Researcher: The target is an MPN domain-containing protein from a Salegentibacter species, possibly just one domain of that protein. The site spans strands, helices and adjoining loops, and the binder is a nanobody.

Target sequence: MVDIKIVIKNALEKLASSLILVHNHPSGNAKPGENDKVQTRLLKEAAALFDISLLDHLIIAGDEYFSFADDGLI

Starting nanobody: QVQLQESGGGLVQPGGSLRLSCAASGSIPSDNLMGWYRQTPGNQRELVATIFSTGASKYADSLKGRFTISRENAENTVYLQMNSLKPEDTAIYYCKYGDIEFGVILADYWGQGTQVTVSS

The two are predicted to dock like this:
């Protein structure tokens, strides 16, 4: 579960210039859903207002994970 | 703060094997991501393999089958077993570490790098 206000709050408190989002799919399917893509876009836009770069979104599923950056989705 | 200690690099013949290790020390939360990247002169660092503290892992497609990543959580140490080494595997191999807090990695730590040279 991603709470954008908590993510941004923590990034600002640590003076971070970048972040990587990490998310778990309990179903075992690492493929991003539409909600995952929407949340990724919203976080990227919100972080950019504070000059914070969203570098990647990693989805954990079972023994593997998916990277938005590796698949050109970010 | 997290410190990374890399070891296991060196010179090896084509077809040979090496095992890299990277120990993370300092304030290490239980949820983290560790892994290996490599860099040749004039190129960006490229993924070799990464592994979450949960065991979930990912490899560069071209290296899957020859390289195996594993970790020992009790010692916060990640290993890269490199088999069937080829001259194109020659690079500086960097350990990477990221804490995962509230579903994000906000700080990335990199090792100093260890040279792997595959030459006849």
């Amino acid at each position: 579960m991603v709470d954008i206000k908590i993510v941004i709050k923590n990034a600002l408190e640590k003076l971070a210039s970048s972040l990587i989002l990490v998310h778990n799919h309990p179903s075992g399917n690492a493929k991003p859903g539409e909600n995952d893509k929407v949340q990724t876009r919203l976080l990227k836009e919100a972080a950019a207002l504070f000059d914070i770069s969203l570098l990647d979104h990693l989805i954990i599923a079972g023994d593997e994970y998916f990277s938005f950056a590796d698949d050109g989705l970010i | 703060q997290v410190q990374l200690q890399e070891s296991g690099g060196g010179l090896v013949q084509p077809g040979g094997s090496l095992r890299l290790s990277c120990a993370a020390s300092g304030s290490i939360p239980s949820d983290n991501l560790m892994g290996w990247y490599r860099q040749t002169p004039g190129n960006q660092r490229e993924l070799v393999a990464t592994i979450f503290s949960t065991g979930a892992s990912k490899y560069a497609d071209s290296l899957k089958g020859r390289f195996t990543i594993s970790r020992e959580n009790a010692e916060n140490t990640v290993y890269l077993q490199m088999n069937s080494l080829k001259p194109e595997d020659t690079a500086i191999y960097y350990c990477k570490y990221g804490d995962i807090e509230f579903g994000v990695i906000l700080a990335d730590y990199w090792g100093q790098g260890t040279q792997v040279t595959v030459s006849s």

Modeller: Every structure and effect on binding here is computed, not measured. Numbering runs sequentially along each chain, with no antibody scheme. Each mutant is compared with the parent, the best design so far.

Researcher: Is I105K, in CDR3, likely to harm binding?

Modeller: Yes, it is predicted to be harmful. I105 makes a backbone hydrogen bond with target I20 and rests against target I20 and V22. The mutant has no reliable pose, perhaps because a charge suits this hydrophobic patch poorly.

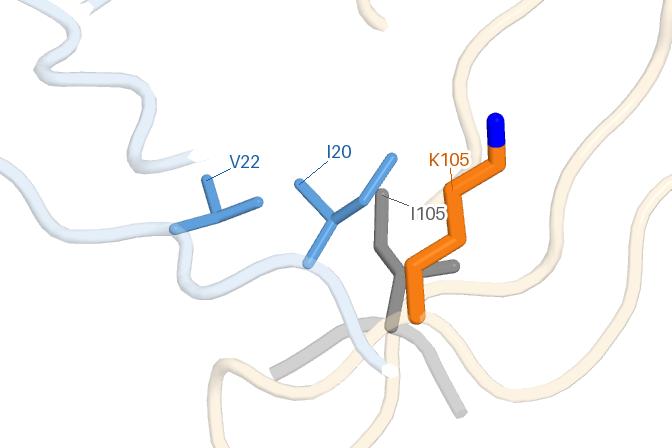
I105K beside target I20 and V22, with the old side chain gray, the new one orange and target residues blue. In every panel, a dashed line is a polar contact in that particular model; the description keeps to bonds found in a majority of the models.

Researcher: So if I introduce K58V in CDR2, does binding go down?

Modeller: Yes, predicted binding drops sharply. K58 lies against target Y65 and forms a salt bridge with target D70. Valine is short and uncharged, so it cannot make that bridge, and no dependable complex emerges.

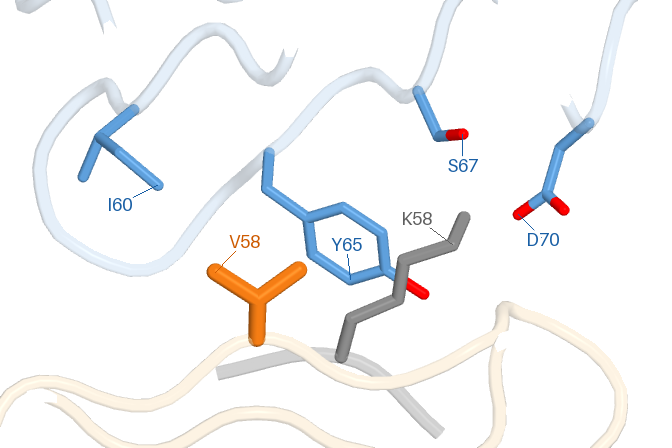
K58V with target I60, Y65, S67 and D70.

Researcher: Does F52M, in CDR2, give better affinity than the parent has?

Modeller: No, far poorer predicted affinity. F52 sits among target V22, L58, I60 and Y65. With methionine the placement becomes uncertain, suggesting that this hydrophobic cluster prefers a broad, rigid ring to a flexible chain.

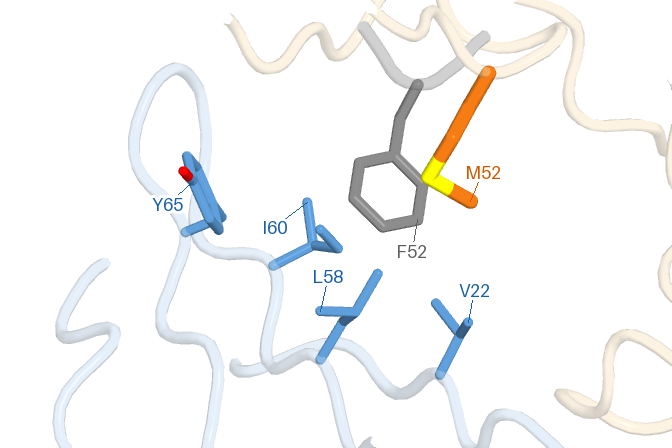
F52M with target V22, L58, I60 and Y65.

Researcher: My colleague thinks T54S, in CDR2, binds more poorly than the parent. Is that true?

Modeller: No, predicted binding is comparable, and the parent stays. Threonine and serine both just graze target I60, so the methyl group seems to matter little.

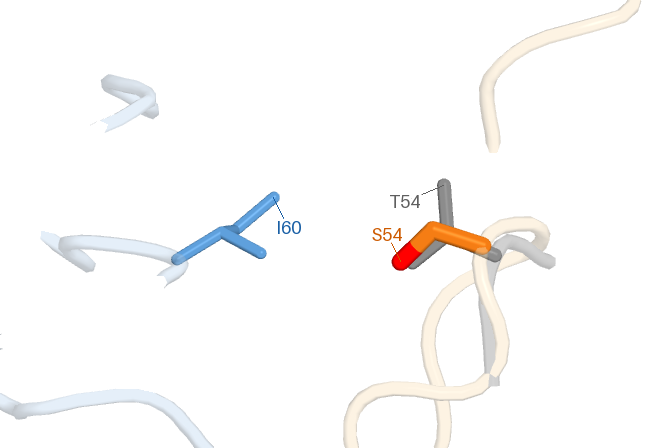
T54S with target I60.

Researcher: Up, down or flat: how does G103F in CDR3 affect binding?

Modeller: Down, in the prediction. G103 pairs with the backbone of target V22 through a hydrogen bond. The mutant cannot be placed reliably, possibly because such a close approach leaves little room for a side chain.

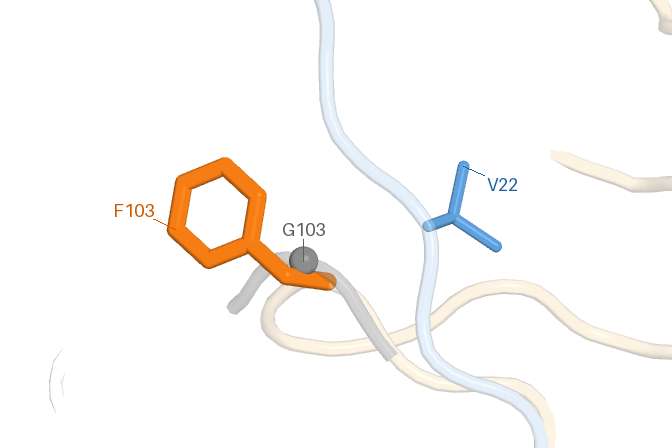
G103F with target V22.

Researcher: Might T50N, in CDR2, be expected to bind more poorly?

Modeller: No, it is expected to bind better, and it becomes the parent. Both residues lean on target Y65 and hydrogen-bond to it, so the contacts don't explain the gain. The longer amide may offer better geometry.

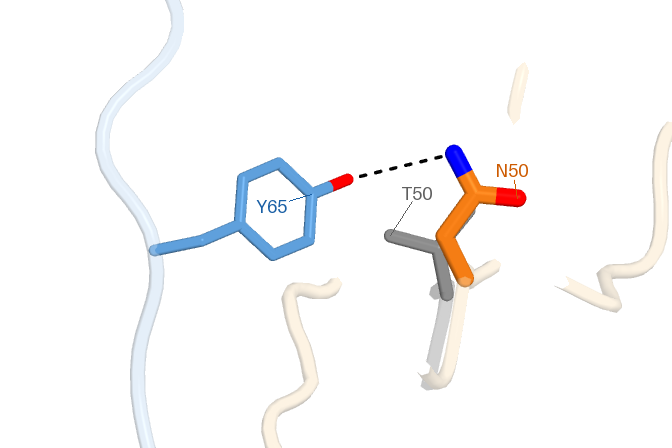
T50N with target Y65.

Researcher: Is A56I in CDR2, together with I105L, likely to be harmful?

Modeller: Yes, it is predicted to be very harmful. A56 fits against target D63 and E64, while I105 bonds to the backbone of target I20 and touches target V22. The mutant has no convincing pose. Added bulk at 56 or altered branching at 105 could be responsible.

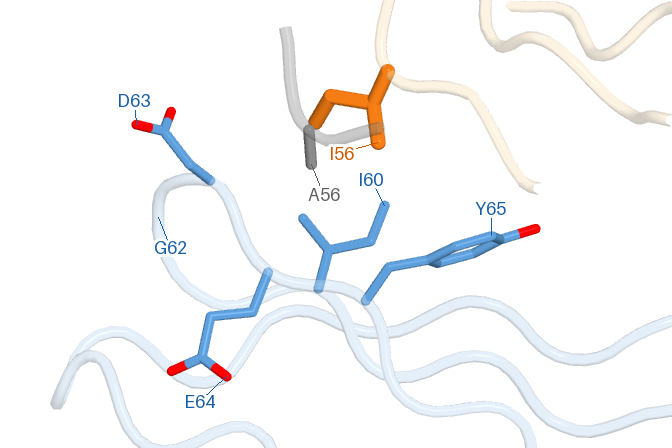
A56I with target I60, G62, D63, E64 and Y65.

Researcher: If I introduce G103I and V104F in CDR3, does binding go down?

Modeller: Yes, modelled binding falls steeply. G103 hydrogen-bonds to target V22, and binder V104 nestles against target V7 and L21. Placement is now doubtful. Two larger side chains may crowd the strand pairing, though neither can be singled out.

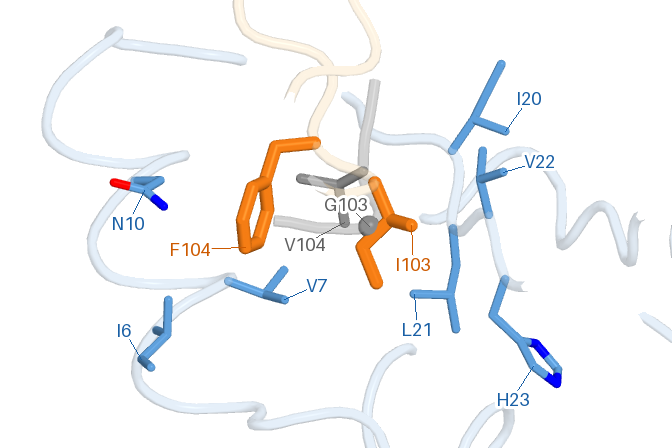
G103I and V104F laid onto the parent's pose, near target V7, L21 and V22.

Researcher: Does N50V improve on the parent's affinity?

Modeller: No, predicted affinity is far poorer. N50 hydrogen-bonds to target Y65, and the valine mutant lacks a reliable pose. Valine resembles the original threonine in shape but has no hydroxyl, which points to a need for a polar group.

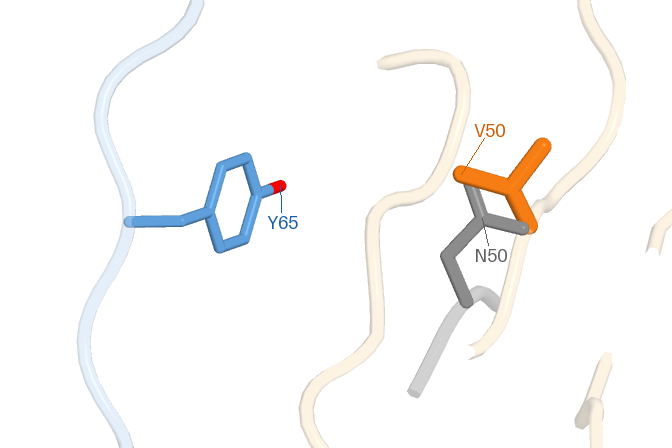
N50V with target Y65.

Researcher: Is my colleague right that A56Y binds more poorly than the parent?

Modeller: Yes, far more poorly, by the prediction. Alanine's methyl lies against target D63 and E64, whereas tyrosine leaves the complex uncertain. Limited space would account for this and fit the earlier mutant containing A56I.

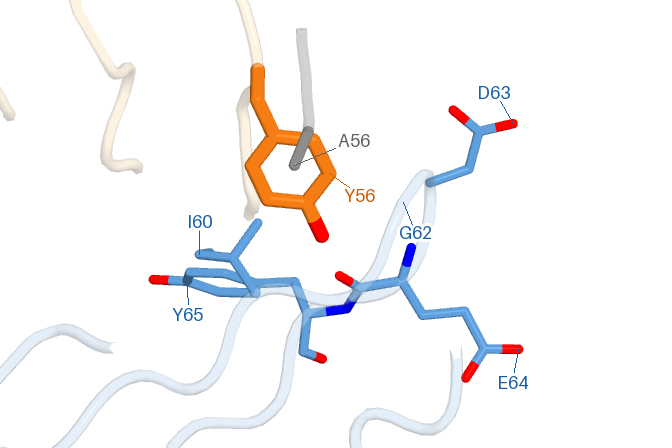
A56Y with target I60, G62, D63, E64 and Y65.

Researcher: Up, down or flat for G55V, in CDR2?

Modeller: Far down, as computed. G55 only brushes target D63, yet valine yields no trustworthy pose. That contact explains little, but the loop may need a backbone shape that glycine adopts more easily.

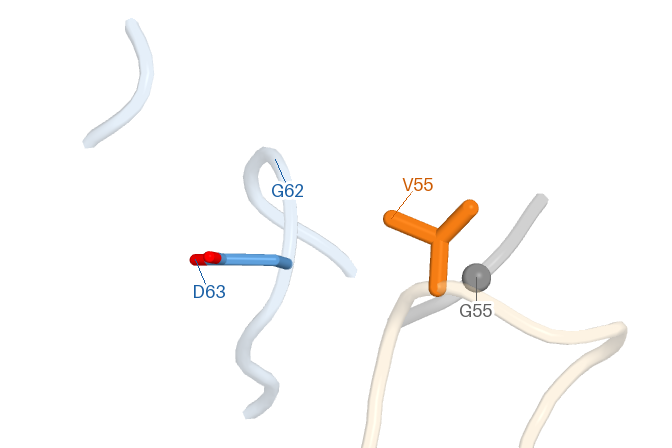
G55V with target G62 and D63.

Researcher: Might K58N bind more poorly?

Modeller: Yes, much poorer binding is expected. K58 runs along target Y65 to pair with target D70, and asparagine gives no settled placement. Since valine also fares badly, lysine's charge and reach probably matter.

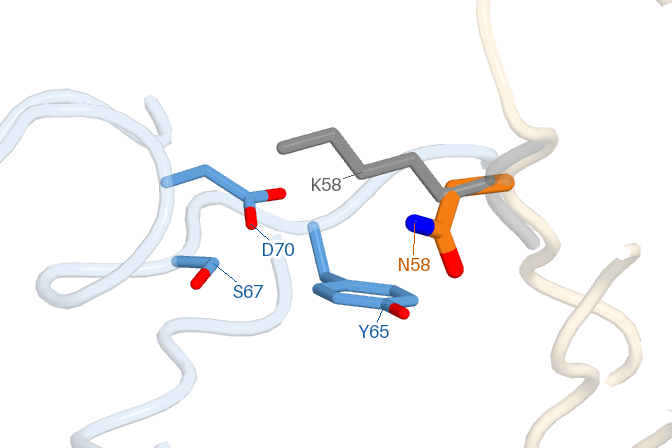
K58N laid onto the parent's pose, with target Y65, S67 and D70.

Researcher: Is L106Y, in CDR3, likely to hurt binding?

Modeller: No, it is predicted to help, and it is carried forward. Tyrosine keeps leucine's contacts with target N10, A11, K14, A16 and L19 and adds a hydrogen bond to N10, a plausible source of the gain. Nearby, binder F102 loses touch with target N10, and binder V104 trades target L21 for L19.

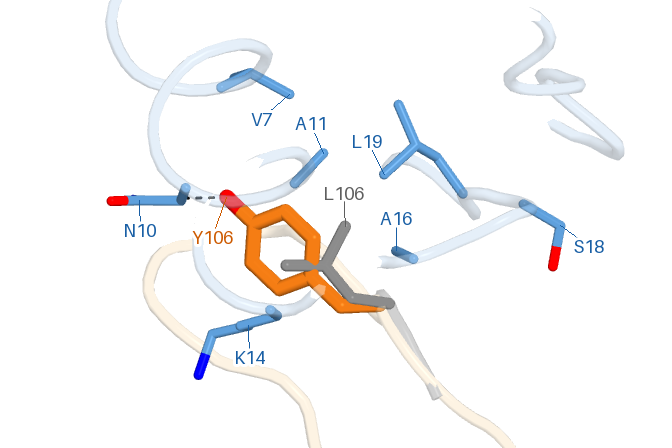
L106Y with target V7, N10, A11, K14, A16, S18 and L19.

Researcher: If I introduce T54D and S57D in CDR2, does binding go down?

Modeller: Yes, predicted binding drops. Position 54 still grazes target I60, and 57 keeps its backbone hydrogen bond with target D63, so the contacts give no explanation. Either new negative charge might be repelled by target D63 and E64.

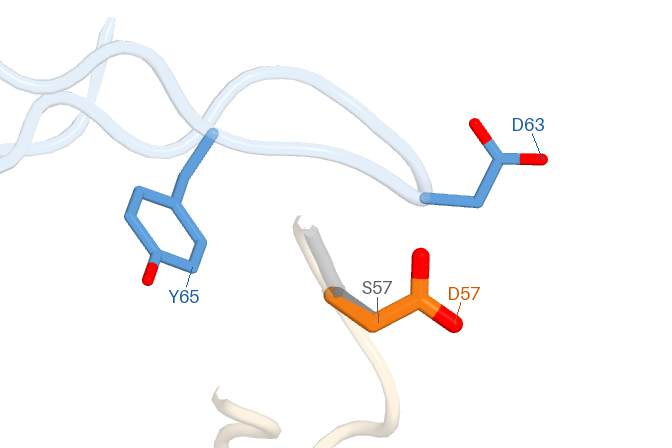
S57D with target D63 and Y65.

Researcher: Does S57D with G103P give better affinity than the parent?

Modeller: No, far poorer computed affinity. S57 and G103 make backbone hydrogen bonds with target D63 and V22 respectively, and the mutant has no credible pose. Proline lacks a backbone NH and could disrupt strand pairing, but S57D may contribute too.

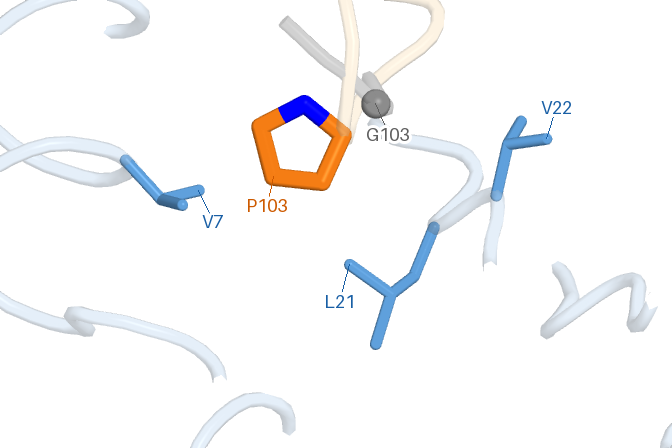
G103P with target V7, L21 and V22.

Researcher: My colleague expects S57R, with D108S in CDR3, to weaken binding. Do you agree?

Modeller: No, it is predicted to bind more strongly, and both edits join the parent. R57 retains the backbone bond with target D63, position 108 has no lasting contact before or after, and binder Y106 loses target A16. None of that explains the gain. Both edits make the binder more positive, which may suit the target's acidic residues.

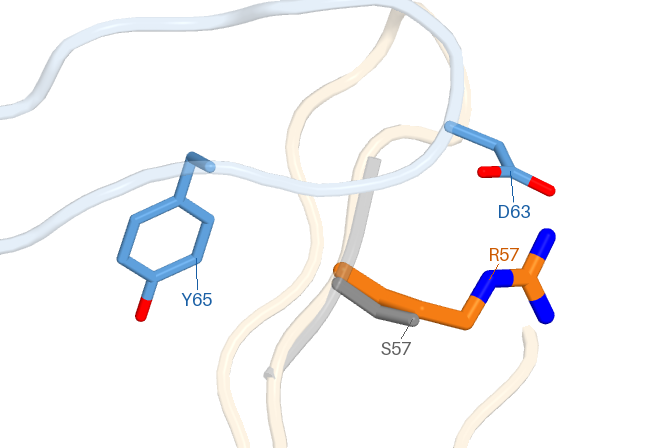
S57R with target D63 and Y65.

Researcher: Up, down or flat for L33S, in CDR1?

Modeller: Down, as modelled. L33 lightly touches target L58, while serine makes no persistent contact. Binder K58 and Y106 regain packing against target D70 and A16 respectively, so contacts alone don't explain the drop. Leucine may help support the binding loops.

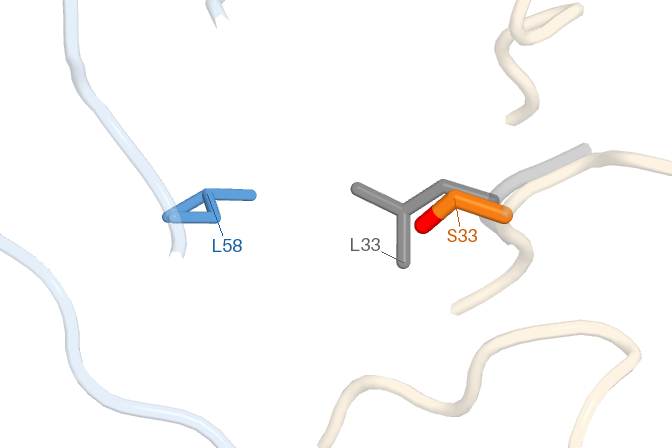
L33S with target L58.

Researcher: Might L33V with F52N bind more poorly?

Modeller: Yes, far poorer binding is expected. L33 skims target L58, and binder F52 covers target V22, L58, I60 and Y65, but the mutant's placement is unreliable. Losing the ring is a likely cause given F52M, although L33V's share is unknown.

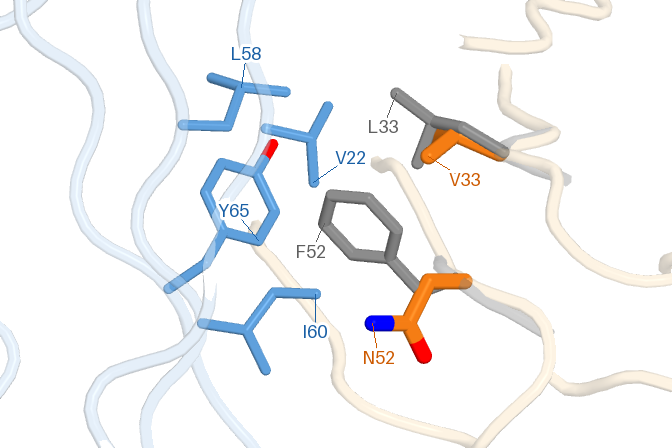
L33V and F52N laid onto the parent's pose, with target V22, L58, I60 and Y65.

Researcher: Is I105Y likely to be harmful?

Modeller: Yes, severely so in the prediction. I105 rests on target I20 and V22 and bonds to the I20 backbone, while tyrosine gives no dependable pose. Together with I105K, this suggests that the spot needs a compact hydrophobic side chain.

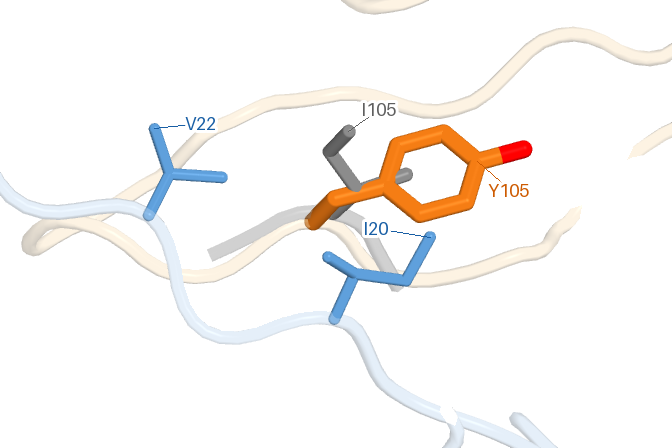
I105Y with target I20 and V22.

Researcher: Which design is best overall?

Modeller: The one carrying T50N, S57R, L106Y and D108S. Its predicted binding is far better than the starting nanobody's, and its interface is modelled with confidence.

Final sequence: QVQLQESGGGLVQPGGSLRLSCAASGSIPSDNLMGWYRQTPGNQRELVANIFSTGARKYADSLKGRFTISRENAENTVYLQMNSLKPEDTAIYYCKYGDIEFGVIYASYWGQGTQVTVSS

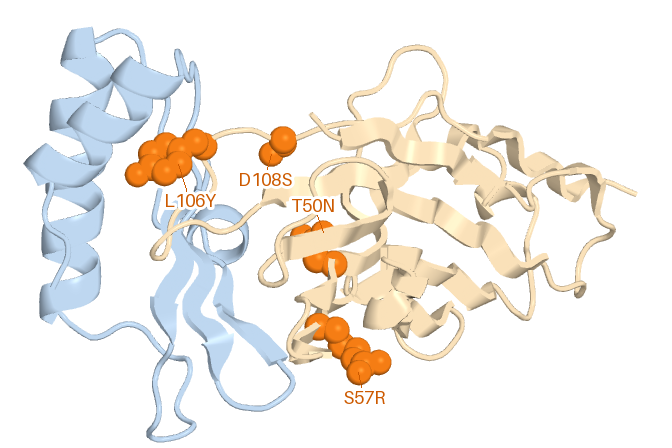
The final complex, with the target pale blue, the binder pale orange and side chains that differ from the start as orange spheres.

Researcher: What does this target want from a binder?

Modeller: The predictions favor an interface carried by CDR2 and CDR3. In CDR2, they favor phenylalanine at 52 on the target's hydrophobic strands, asparagine at 50 bonding to target Y65, and lysine at 58 reaching target D70. They also favor keeping positions 55 and 56 small.

In CDR3, they favor glycine at 103 and isoleucine at 105, pairing with the backbone of target V22 and I20. Valine at 104 supplies hydrophobic contact, E101 forms a salt bridge with target K14, and tyrosine at 106 lies against the helix and bonds to target N10.

They favor R57 and S108 as a pair. They argue against paired aspartates at 54 and 57, serine at 33, bulk at 55, 56 or 103, and a charge or large ring at 105, and against giving up the hydrogen bond at 50, the ring at 52 or the salt bridge at 58.